The target was a Knr4/Smi1-like domain-containing protein from Streptomyces.

Target sequence: MSIESLEAALPGLVAQRLEVPRRIDWQVLFDGLRTGLPDDYIALAESYPRLGIGQFLSVTSPAPGGEAEFVEGTREDLAGAEDMAQKEMLGGYPAFPESGGLLPWGGSIDGDEFYWRTEGQPNEWTVVVAGRNDDWFHYEGSLSSYLAWLCSGTAEPHGLPPNFPGPEPVVSVG

Starting minibinder sequence: GLVELVSKYGPGRSAYTIARRMERRGKKDPDVYELYEEFLEKLEDVKTREEANELWDRIKEKVIEVAKRKGWNNVFELLR

A model of the two together, with the target as the first chain:
């Protein structure tokens, strides 16, 4: 299943799984962003809200009842990404909703940004990482596979700190 | 404005991203707003991305202390 490889790669994660899914009103997001979202992200947001890895990387997550605010915040982030694209500061990518445009799903405390590259259908989207030192990396897989790869102990994540996430990443949910 | 000018010419993408996030959170939290103002003030003297990263590394420690005082379980409140 879409998040099973992440759960295997990050053993502390399963212990923090919510017993009852959060019941997020996803239609508000789909309407507000005019797109569906990947199934693995939806599963992640329902069971592991605001996933944090290594006290460094955070995955965005709407709250039940806060979906409109989440959409507004995402639109603000997209306006910033569009501005960066116009100034040639978005790694040569356009901003969503342009085809293949970047749609943010996470960030680091150091200003690294984590995006989907929105090429094709939502379940086909891949990951683009903008490191704090302007190191750009395209991972040819899903968000959940990127996180599993990152936490596997075998990753050499371009543009991120060399000791992140480490052999036993700290996991938090909010 | 000043943040816009600084982001165009000196500190680079990550400092701009951090400043915008601190501004957003600072609308809801005066302690974060104070640190946002300190960050912006000191960014005026920064000329390179490396200097901006060093400045953020220092300000980040103060943000972590705010998070501890407020009992935030997730220090990433700025990432919202």
């Amino acid at each position: 299943m879409s998040i099973e490889s992440l759960e295997a790669a990050l053993p502390g994660l399963v212990a923090q799984r919510l017993e009852v899914p959060r019941r997020i009103d996803w239609q508000v997001l789909f309407d507000g962003l005019r797109t569906g979202l990947p199934d693995d992200y939806i599963a992640l947001a329902e069971s592991y809200p605001r996933l944090g890895i290594g006290q460094f990387l955070s995955v965005t997550s709407p709250a039940p009842g806060g979906e409109a605010e989440f959409v507004e915040g995402t639109r603000e982030d997209l306006a910033g990404a569009e501005d960066m694209a116009q100034k040639e500061m978005l790694g040569g990518y356009p901003a969503f909703p342009e085809s293949g445009g970047l749609l943010p799903w996470g960030g680091s405390i150091d200003g690294d940004e984590f995006y989907w590259r929105t090429e094709g259908q939502p379940n086909e989207w891949t990951v683009v990482v903008a490191g704090r030192n302007d190191d750009w990396f395209h991972y040819e897989g899903s968000l959940s596979s990127y996180l599993a790869w990152l936490c596997s102990g075998t990753a050499e994540p371009h543009g991120l700190p060399p000791n992140f996430p480490g052999p036993e990443p700290v996991v938090s949910v909010g | 404005g000043l943040v816009e000018l600084v982001s165009k010419y000196g500190p680079g993408r990550s400092a701009y991203t951090i400043a915008r996030r601190m501004e957003r959170r600072g609308k809801k939290d005066p302690d974060v707003y104070e640190l946002y103002e300190e960050f912006l003030e000191k960014l005026e003297d920064v000329k390179t991305r490396e200097e901006a990263n060093e400045l953020w590394d220092r300000i980040k420690e103060k943000v972590i202390e705010v998070a501890k005082r407020k009992g935030w379980n997730n220090v990433f409140e700025l990432l919202r």

Every structure and outcome below is a computed prediction, and none has been tested in the lab.

Round 1 made the change Asp57Glu in the binder's helix 3, and computed binding stayed about level with the starting design, which remained the reference. Like the aspartate, the glutamate formed a salt bridge with the target's Arg132 while lying near the like-charged Asp110. The longer side chain apparently left that balance of attraction and repulsion intact.

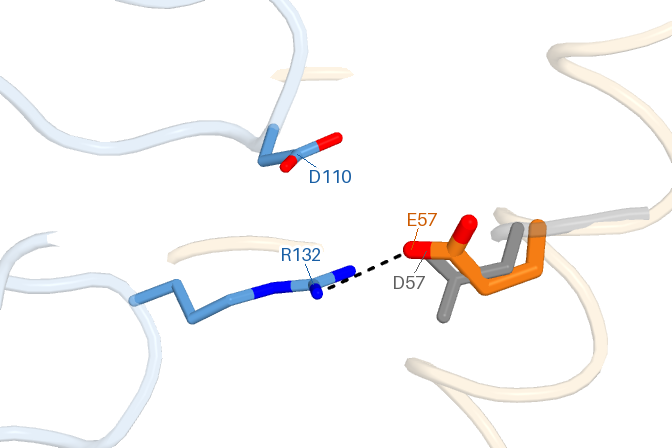
Asp57Glu beside the target's Asp110 and Arg132, with the old side chain in gray, the new one in orange and target residues in blue. These views use one predicted model apiece and draw its polar contacts as dashes; only those that persist from model to model count as bonds in the text.

In round 2, Lys8Tyr+Arg13Leu+Lys60Glu was predicted to bind far more weakly and was dropped. Arg13, in helix 1, had hydrogen-bonded to the target's backbone at Gly111, Ala130 and Gly131. Leucine kept its contact with the target's Met84 and Trp136 and reached Leu90, Glu113 and Tyr115, but its side chain cannot make hydrogen bonds. Glu60 turned a salt bridge with the target's Asp110 into a pairing of like charges, and Tyr8 lost the lysine's contact with the target's Lys87. The first two losses looked costly, though their shares could not be separated.

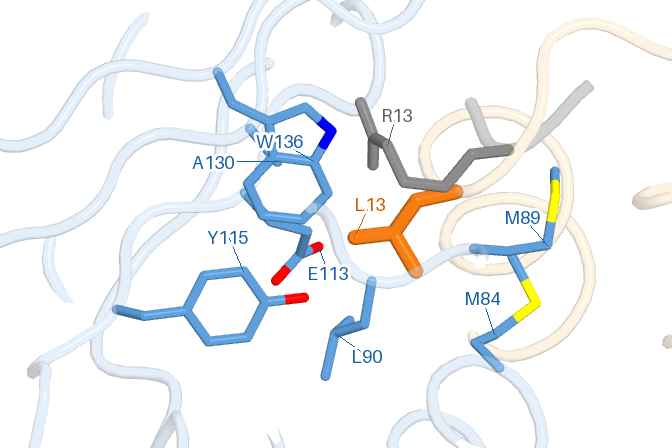
Arg13Leu among target residues including Met84, Leu90, Glu113, Tyr115 and Trp136.

Round 3 tried Arg13Lys+Thr17Pro+Lys28Met, all in helix 1, and computed binding went down sharply, so the reference stood. The binder shifted on the target. Lys13 kept the positive charge but only grazed the target's Gly131, perhaps because a single amino group cannot bridge several backbone oxygens as arginine can. Pro17 met the target's Gly111 instead of Glu113 and may have strained the helix, while Met28 gave up a salt bridge to the target's Glu69.

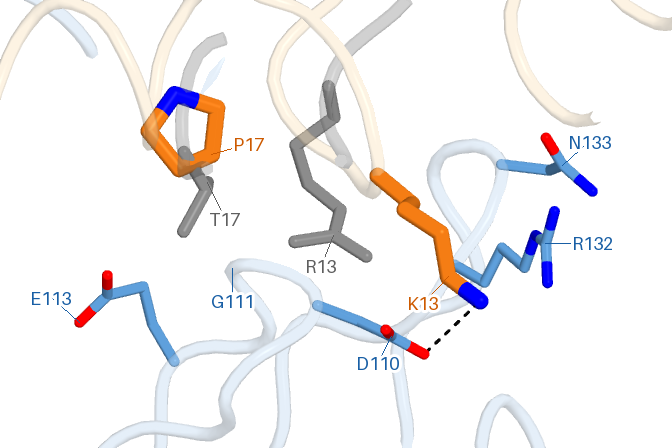
Arg13Lys and Thr17Pro near the target's Gly111, Glu113 and Arg132, with the old binder laid onto the new pose.

Thr17Leu, in round 4, made no real difference to predicted binding and was not kept. Leucine still lay against the target's Glu113 and also reached Met84, and the binder's Arg20 gained a salt bridge to the target's Asp77. Backbone hydrogen bonds involving the target's Arg132 were lost, however, so gains and losses may have cancelled.

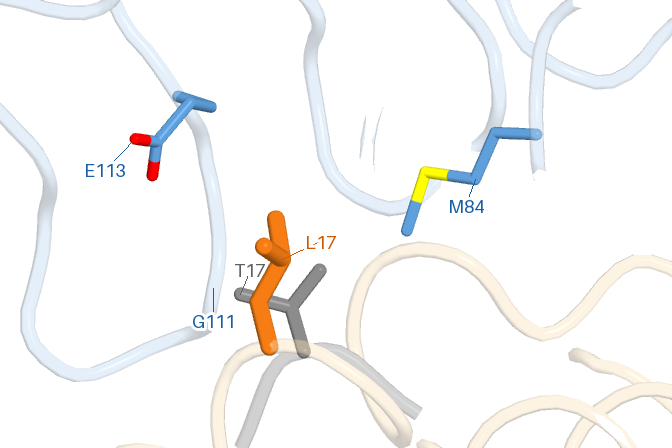
Thr17Leu with the target's Met84, Gly111 and Glu113.

Round 5 introduced Asn74Pro in helix 4, which was predicted to boost binding and became the reference. The residue itself hardly met the target: asparagine had brushed Arg50 and Ser58, and proline brushed Ile109. Its neighbours moved, though. The binder's Val75 left the target's Ile109 for Gln55, Phe56 and Leu57, while the binder's Phe76 left Gln55 and Phe56 and lay by Arg50, Leu51 and Ser172 to Gly174. Proline often suits the first turn of a helix, and it may have helped seat this one.

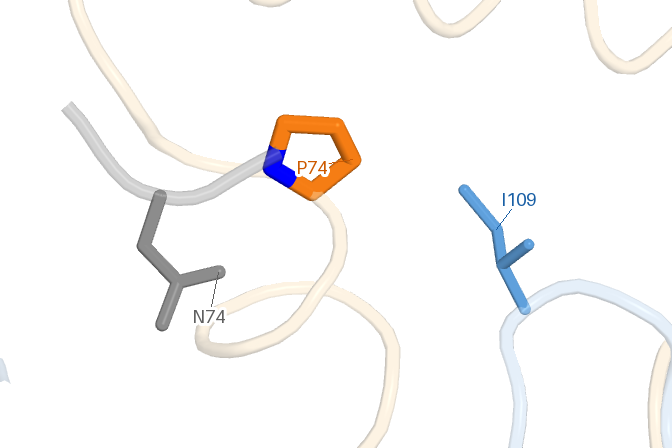
Asn74Pro near the target's Ile109, with the old binder laid onto the new pose.

With Val3His+Arg49Lys+Lys60Trp in round 6, computed binding went down, and the set was discarded. His3, in the N-terminal loop, gained a hydrogen bond to the target's Asp83 but lost valine's contact with Lys87. In helix 3, Lys49 no longer reached the target's Asn133, and Trp60 exchanged the salt bridge to the target's Asp110 for a hydrogen bond to the Ile109 backbone. The binder's Asn53 also lost contacts, and the new hydrogen bonds seemingly did not make up the difference.

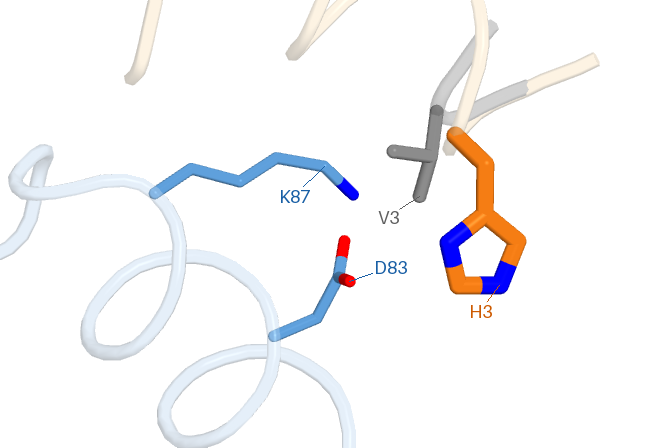
Val3His beside the target's Asp83 and Lys87.

Round 7 tested Val6Ala, and the calculation had no real preference, leaving the reference as it was. Both side chains only skimmed the target's Met89, so trimming this loop residue probably removed little.

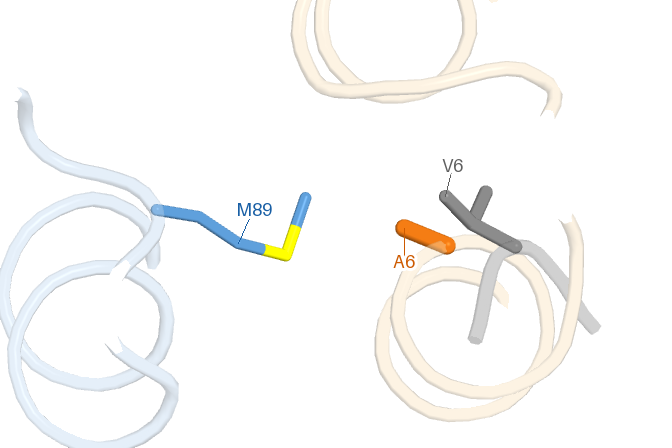
Val6Ala near the target's Met89.

In round 8, Thr17Ile+Val75Leu+Leu79Asn left computed binding essentially unchanged and was not adopted. Leu75 covered the same target strand as valine, from Gln55 to Ser58, and kept the backbone hydrogen bond to Ser58. In the C-terminal loop, Asn79 traded leucine's contact with the target's Gly107 and Ser108 for a hydrogen bond to Ser58. Ile17 made only faint contact with the target's Gly111 and Glu113.

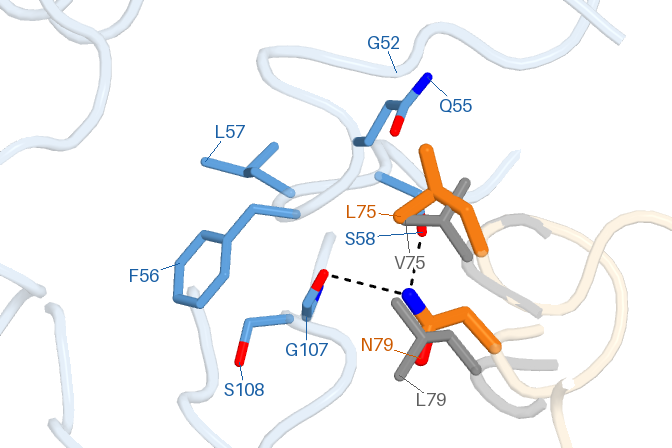
Val75Leu and Leu79Asn by the target's Gln55 to Ser58, Gly107 and Ser108.

Phe76Leu, the change in round 9, was predicted to bind about as tightly as the reference, which kept its phenylalanine. Leucine retained the backbone hydrogen bond to the target's Arg50 and still nestled against Arg50, Leu51, Val173 and Gly174, though no longer Gly52, Ser58 or Ser172. This suggested that a sizeable hydrophobic side chain was enough here, with or without a ring.

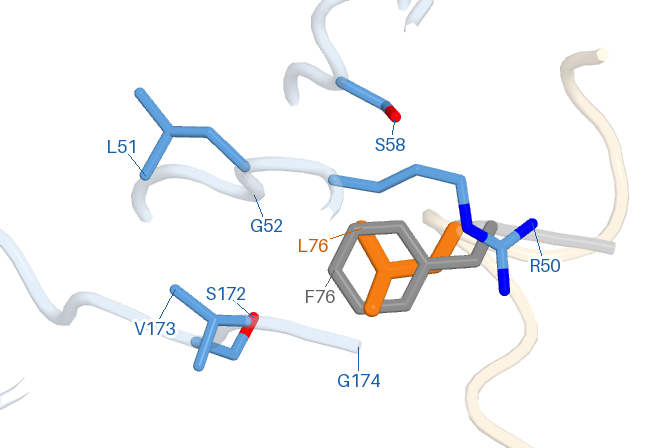
Phe76Leu among target residues including Arg50, Leu51, Ser172, Val173 and Gly174.

Round 10 combined Ser14Phe+Arg58Glu+Leu79Ser, and computed binding went up, making this the new reference. Phe14, in helix 1, lay against the target's Gly111 and Arg132, without serine's hydrogen bond to the Arg132 backbone. Ser79 stayed against the target's Gly107 and Ser108 and added hydrogen bonds to the backbone of Gly107 and Ile109. Neither residue at binder position 58 had a lasting contact with the target. Elsewhere, the binder's Val3 and Val6 gained backbone hydrogen bonds to the target's Lys87. A ring beside an arginine and a small hydroxyl beside exposed backbone both made chemical sense, but no single change could be credited.

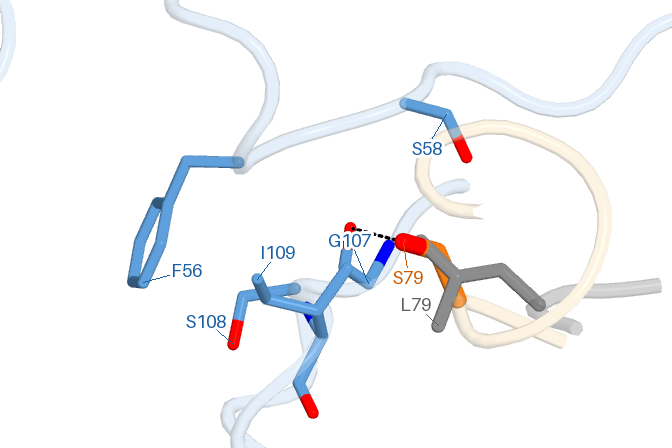
Leu79Ser with target residues including Gly107, Ser108 and Ile109.

Round 11 brought Lys8His+Arg49Tyr+Lys60Arg, which the calculation disfavored, so none was carried forward. In the reference, Lys8 had made a salt bridge and a hydrogen bond with the target's Glu88. Histidine made neither, and the N-terminal loop lost its backbone bonds to the target's Lys87. Tyr49 rested against the target's Asn133 and Asp134, where arginine had formed a salt bridge to Asp134. Arg60 still paired with the target's Asp110 but came near the positive Arg132. Each change plausibly worsened the charge match.

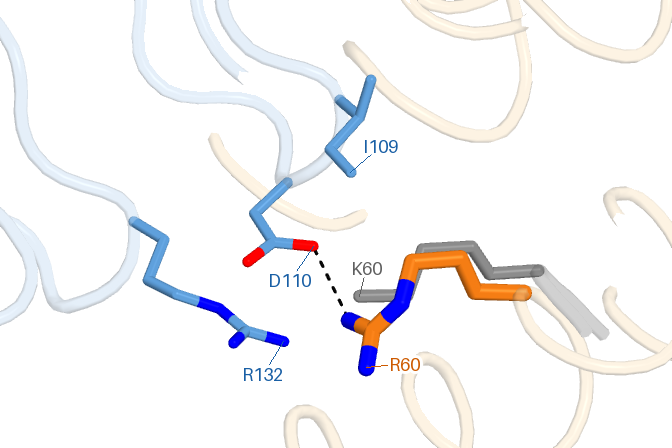
Lys60Arg beside the target's Ile109, Asp110 and Arg132.

Asn53Arg, in round 12, was predicted to diminish binding and was set aside. The asparagine, in helix 3, had hydrogen-bonded to the target's Arg132 and Asn133. Arginine kept only the bond to Asn133 and put a positive charge next to Arg132, a likely source of repulsion. The binder's backbone bonds to the target's Lys87 disappeared too.

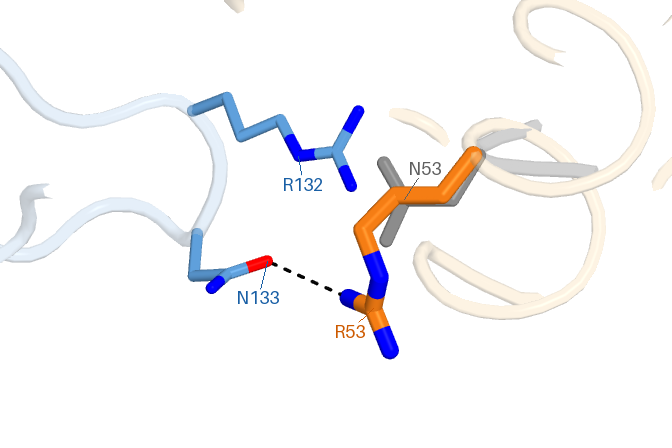
Asn53Arg next to the target's Arg132 and Asn133.

In round 13, Asp57Leu+Phe76Thr+Arg80Gly was predicted to bind much more weakly, and the reference held. Leu57 lost the salt bridge to the target's Arg132. Thr76 touched only the target's Arg50, leaving most of phenylalanine's patch uncovered. Arg80 had lain against the target's Thr60 and Phe70, hydrogen-bonded to Thr74 and paired with Asp77, whereas glycine only grazed Thr60. Interactions were stripped from separate sites at once, so the blame could not be divided.

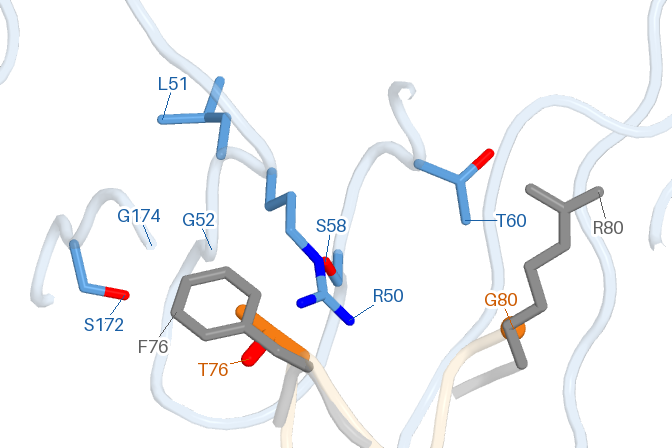
Phe76Thr and Arg80Gly with target residues including Arg50, Leu51, Thr60 and Ser172.

Round 14 tried Ser7Ile, and computed binding went down, so serine stayed. It had scarcely reached the target's Met89, while isoleucine pressed against both Lys87 and Met89. Yet the binder's Val3 and Val6 lost their backbone bonds to Lys87, and its Tyr16 lost its packing against the target's Asp83. The branched side chain may have pushed the loop out of position.

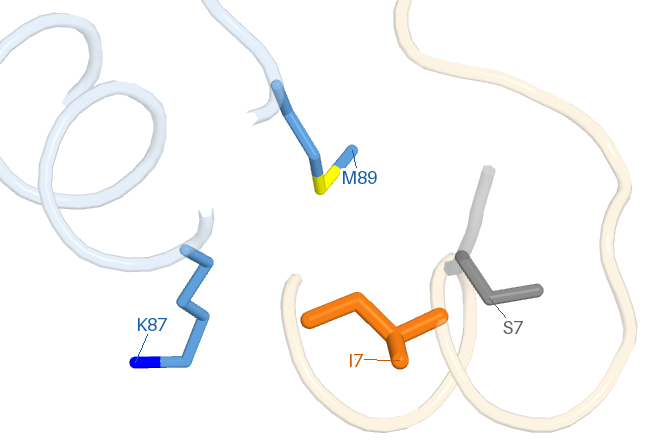
Ser7Ile beside the target's Lys87 and Met89.

Lys8Leu+Phe14Trp+Ile18Ala, in round 15, was strongly disfavored by the calculation and went no further. Leu8 lost the lysine's hold on the target's Glu88, and the loop's backbone bonds to the target's Lys87 went as well. Ala18, in helix 1, was too short to cover the target's Asp110 and Gly111 as isoleucine had. Trp14 met the same target residues as phenylalanine, Gly111 and Arg132, so the visible losses lay elsewhere, although its extra bulk could have contributed.

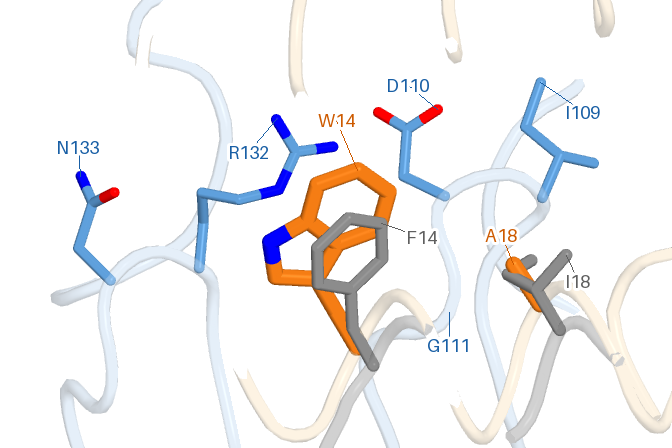
Phe14Trp and Ile18Ala with target residues including Asp110, Gly111 and Arg132.

In round 16, Phe14His was predicted to diminish binding and was not retained. Histidine stayed against the target's Gly111 and Arg132 and even added a hydrogen bond to the Arg132 backbone, while the binder's Val3 lost its contacts with the target's Asp83 and Lys87. The local contacts did not explain the decline, though a smaller, more polar ring may have suited the spot less well.

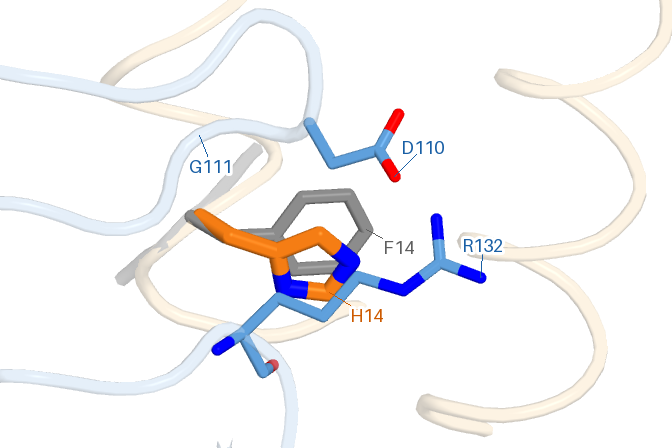
Phe14His near the target's Asp110, Gly111 and Arg132.

Round 17 tested Phe14Tyr, and computed binding fell steeply, so phenylalanine remained. Tyrosine still lay against the target's Arg132 but met Asp110 instead of Gly111, and the binder's N-terminal loop lost its backbone bonds to the target's Lys87 and Val6's contact with Met89. The added hydroxyl may not have fitted, displacing the ring without gaining a hydrogen bond.

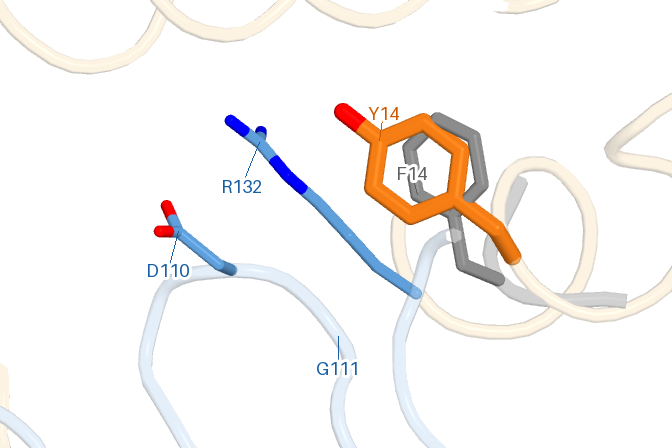
Phe14Tyr near the target's Asp110, Gly111 and Arg132.

The best design overall came from round 10 and carried Ser14Phe+Arg58Glu+Asn74Pro+Leu79Ser. It had a confidently modelled interface and was predicted to bind far more tightly than the starting design.

Final sequence: GLVELVSKYGPGRFAYTIARRMERRGKKDPDVYELYEEFLEKLEDVKTREEANELWDEIKEKVIEVAKRKGWNPVFELSR

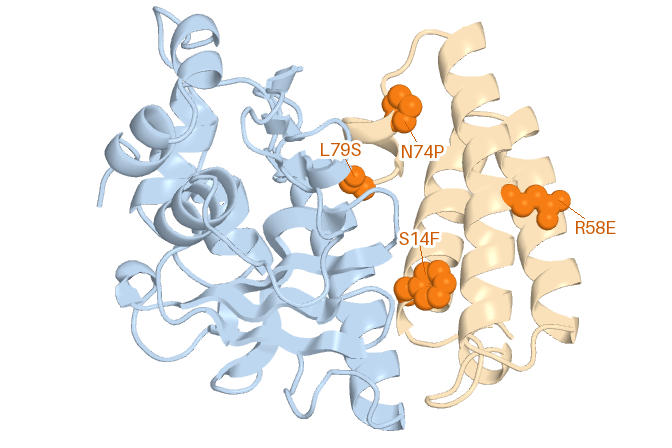
The whole final complex, with the target in pale blue, the binder in pale orange and the side chains that differ from the start as orange spheres.

Against this target, the predictions favored a binder that gripped the Gly107 to Glu113 and Ala130 to Asp134 stretches. On helix 1, that meant Arg13 bonding to the target's backbone, Ile18 covering the target's Asp110 and Gly111, and phenylalanine rather than histidine or tyrosine at 14. On helix 3, they favored a neutral hydrogen-bonding residue at 53 and an acid at 57, both facing the target's Arg132, with Lys60 and Arg49 pairing with its Asp110 and Asp134. Trp56, Arg21 and Arg24 also made polar contacts but were never varied.

Toward the binder's C-terminus, the favored pattern was proline at 74, sizeable hydrophobic side chains at 75 and 76, serine at 79 and arginine at 80. Near the N-terminus, it was a small residue at 7 and Lys8 paired with the target's Glu88, with the loop's backbone bonded to the target's Lys87. The evidence for binder positions 8, 13, 18, 49, 60, 75, 79 and 80 came only from combined changes and was therefore less certain.

The designs predicted to bind more weakly pointed to what to avoid: replacing Arg13, breaking salt bridges, adding positive charge near the target's Arg132, shrinking well-packed side chains to alanine, threonine or glycine, and adding contacts at the expense of the N-terminal loop's backbone hydrogen bonds.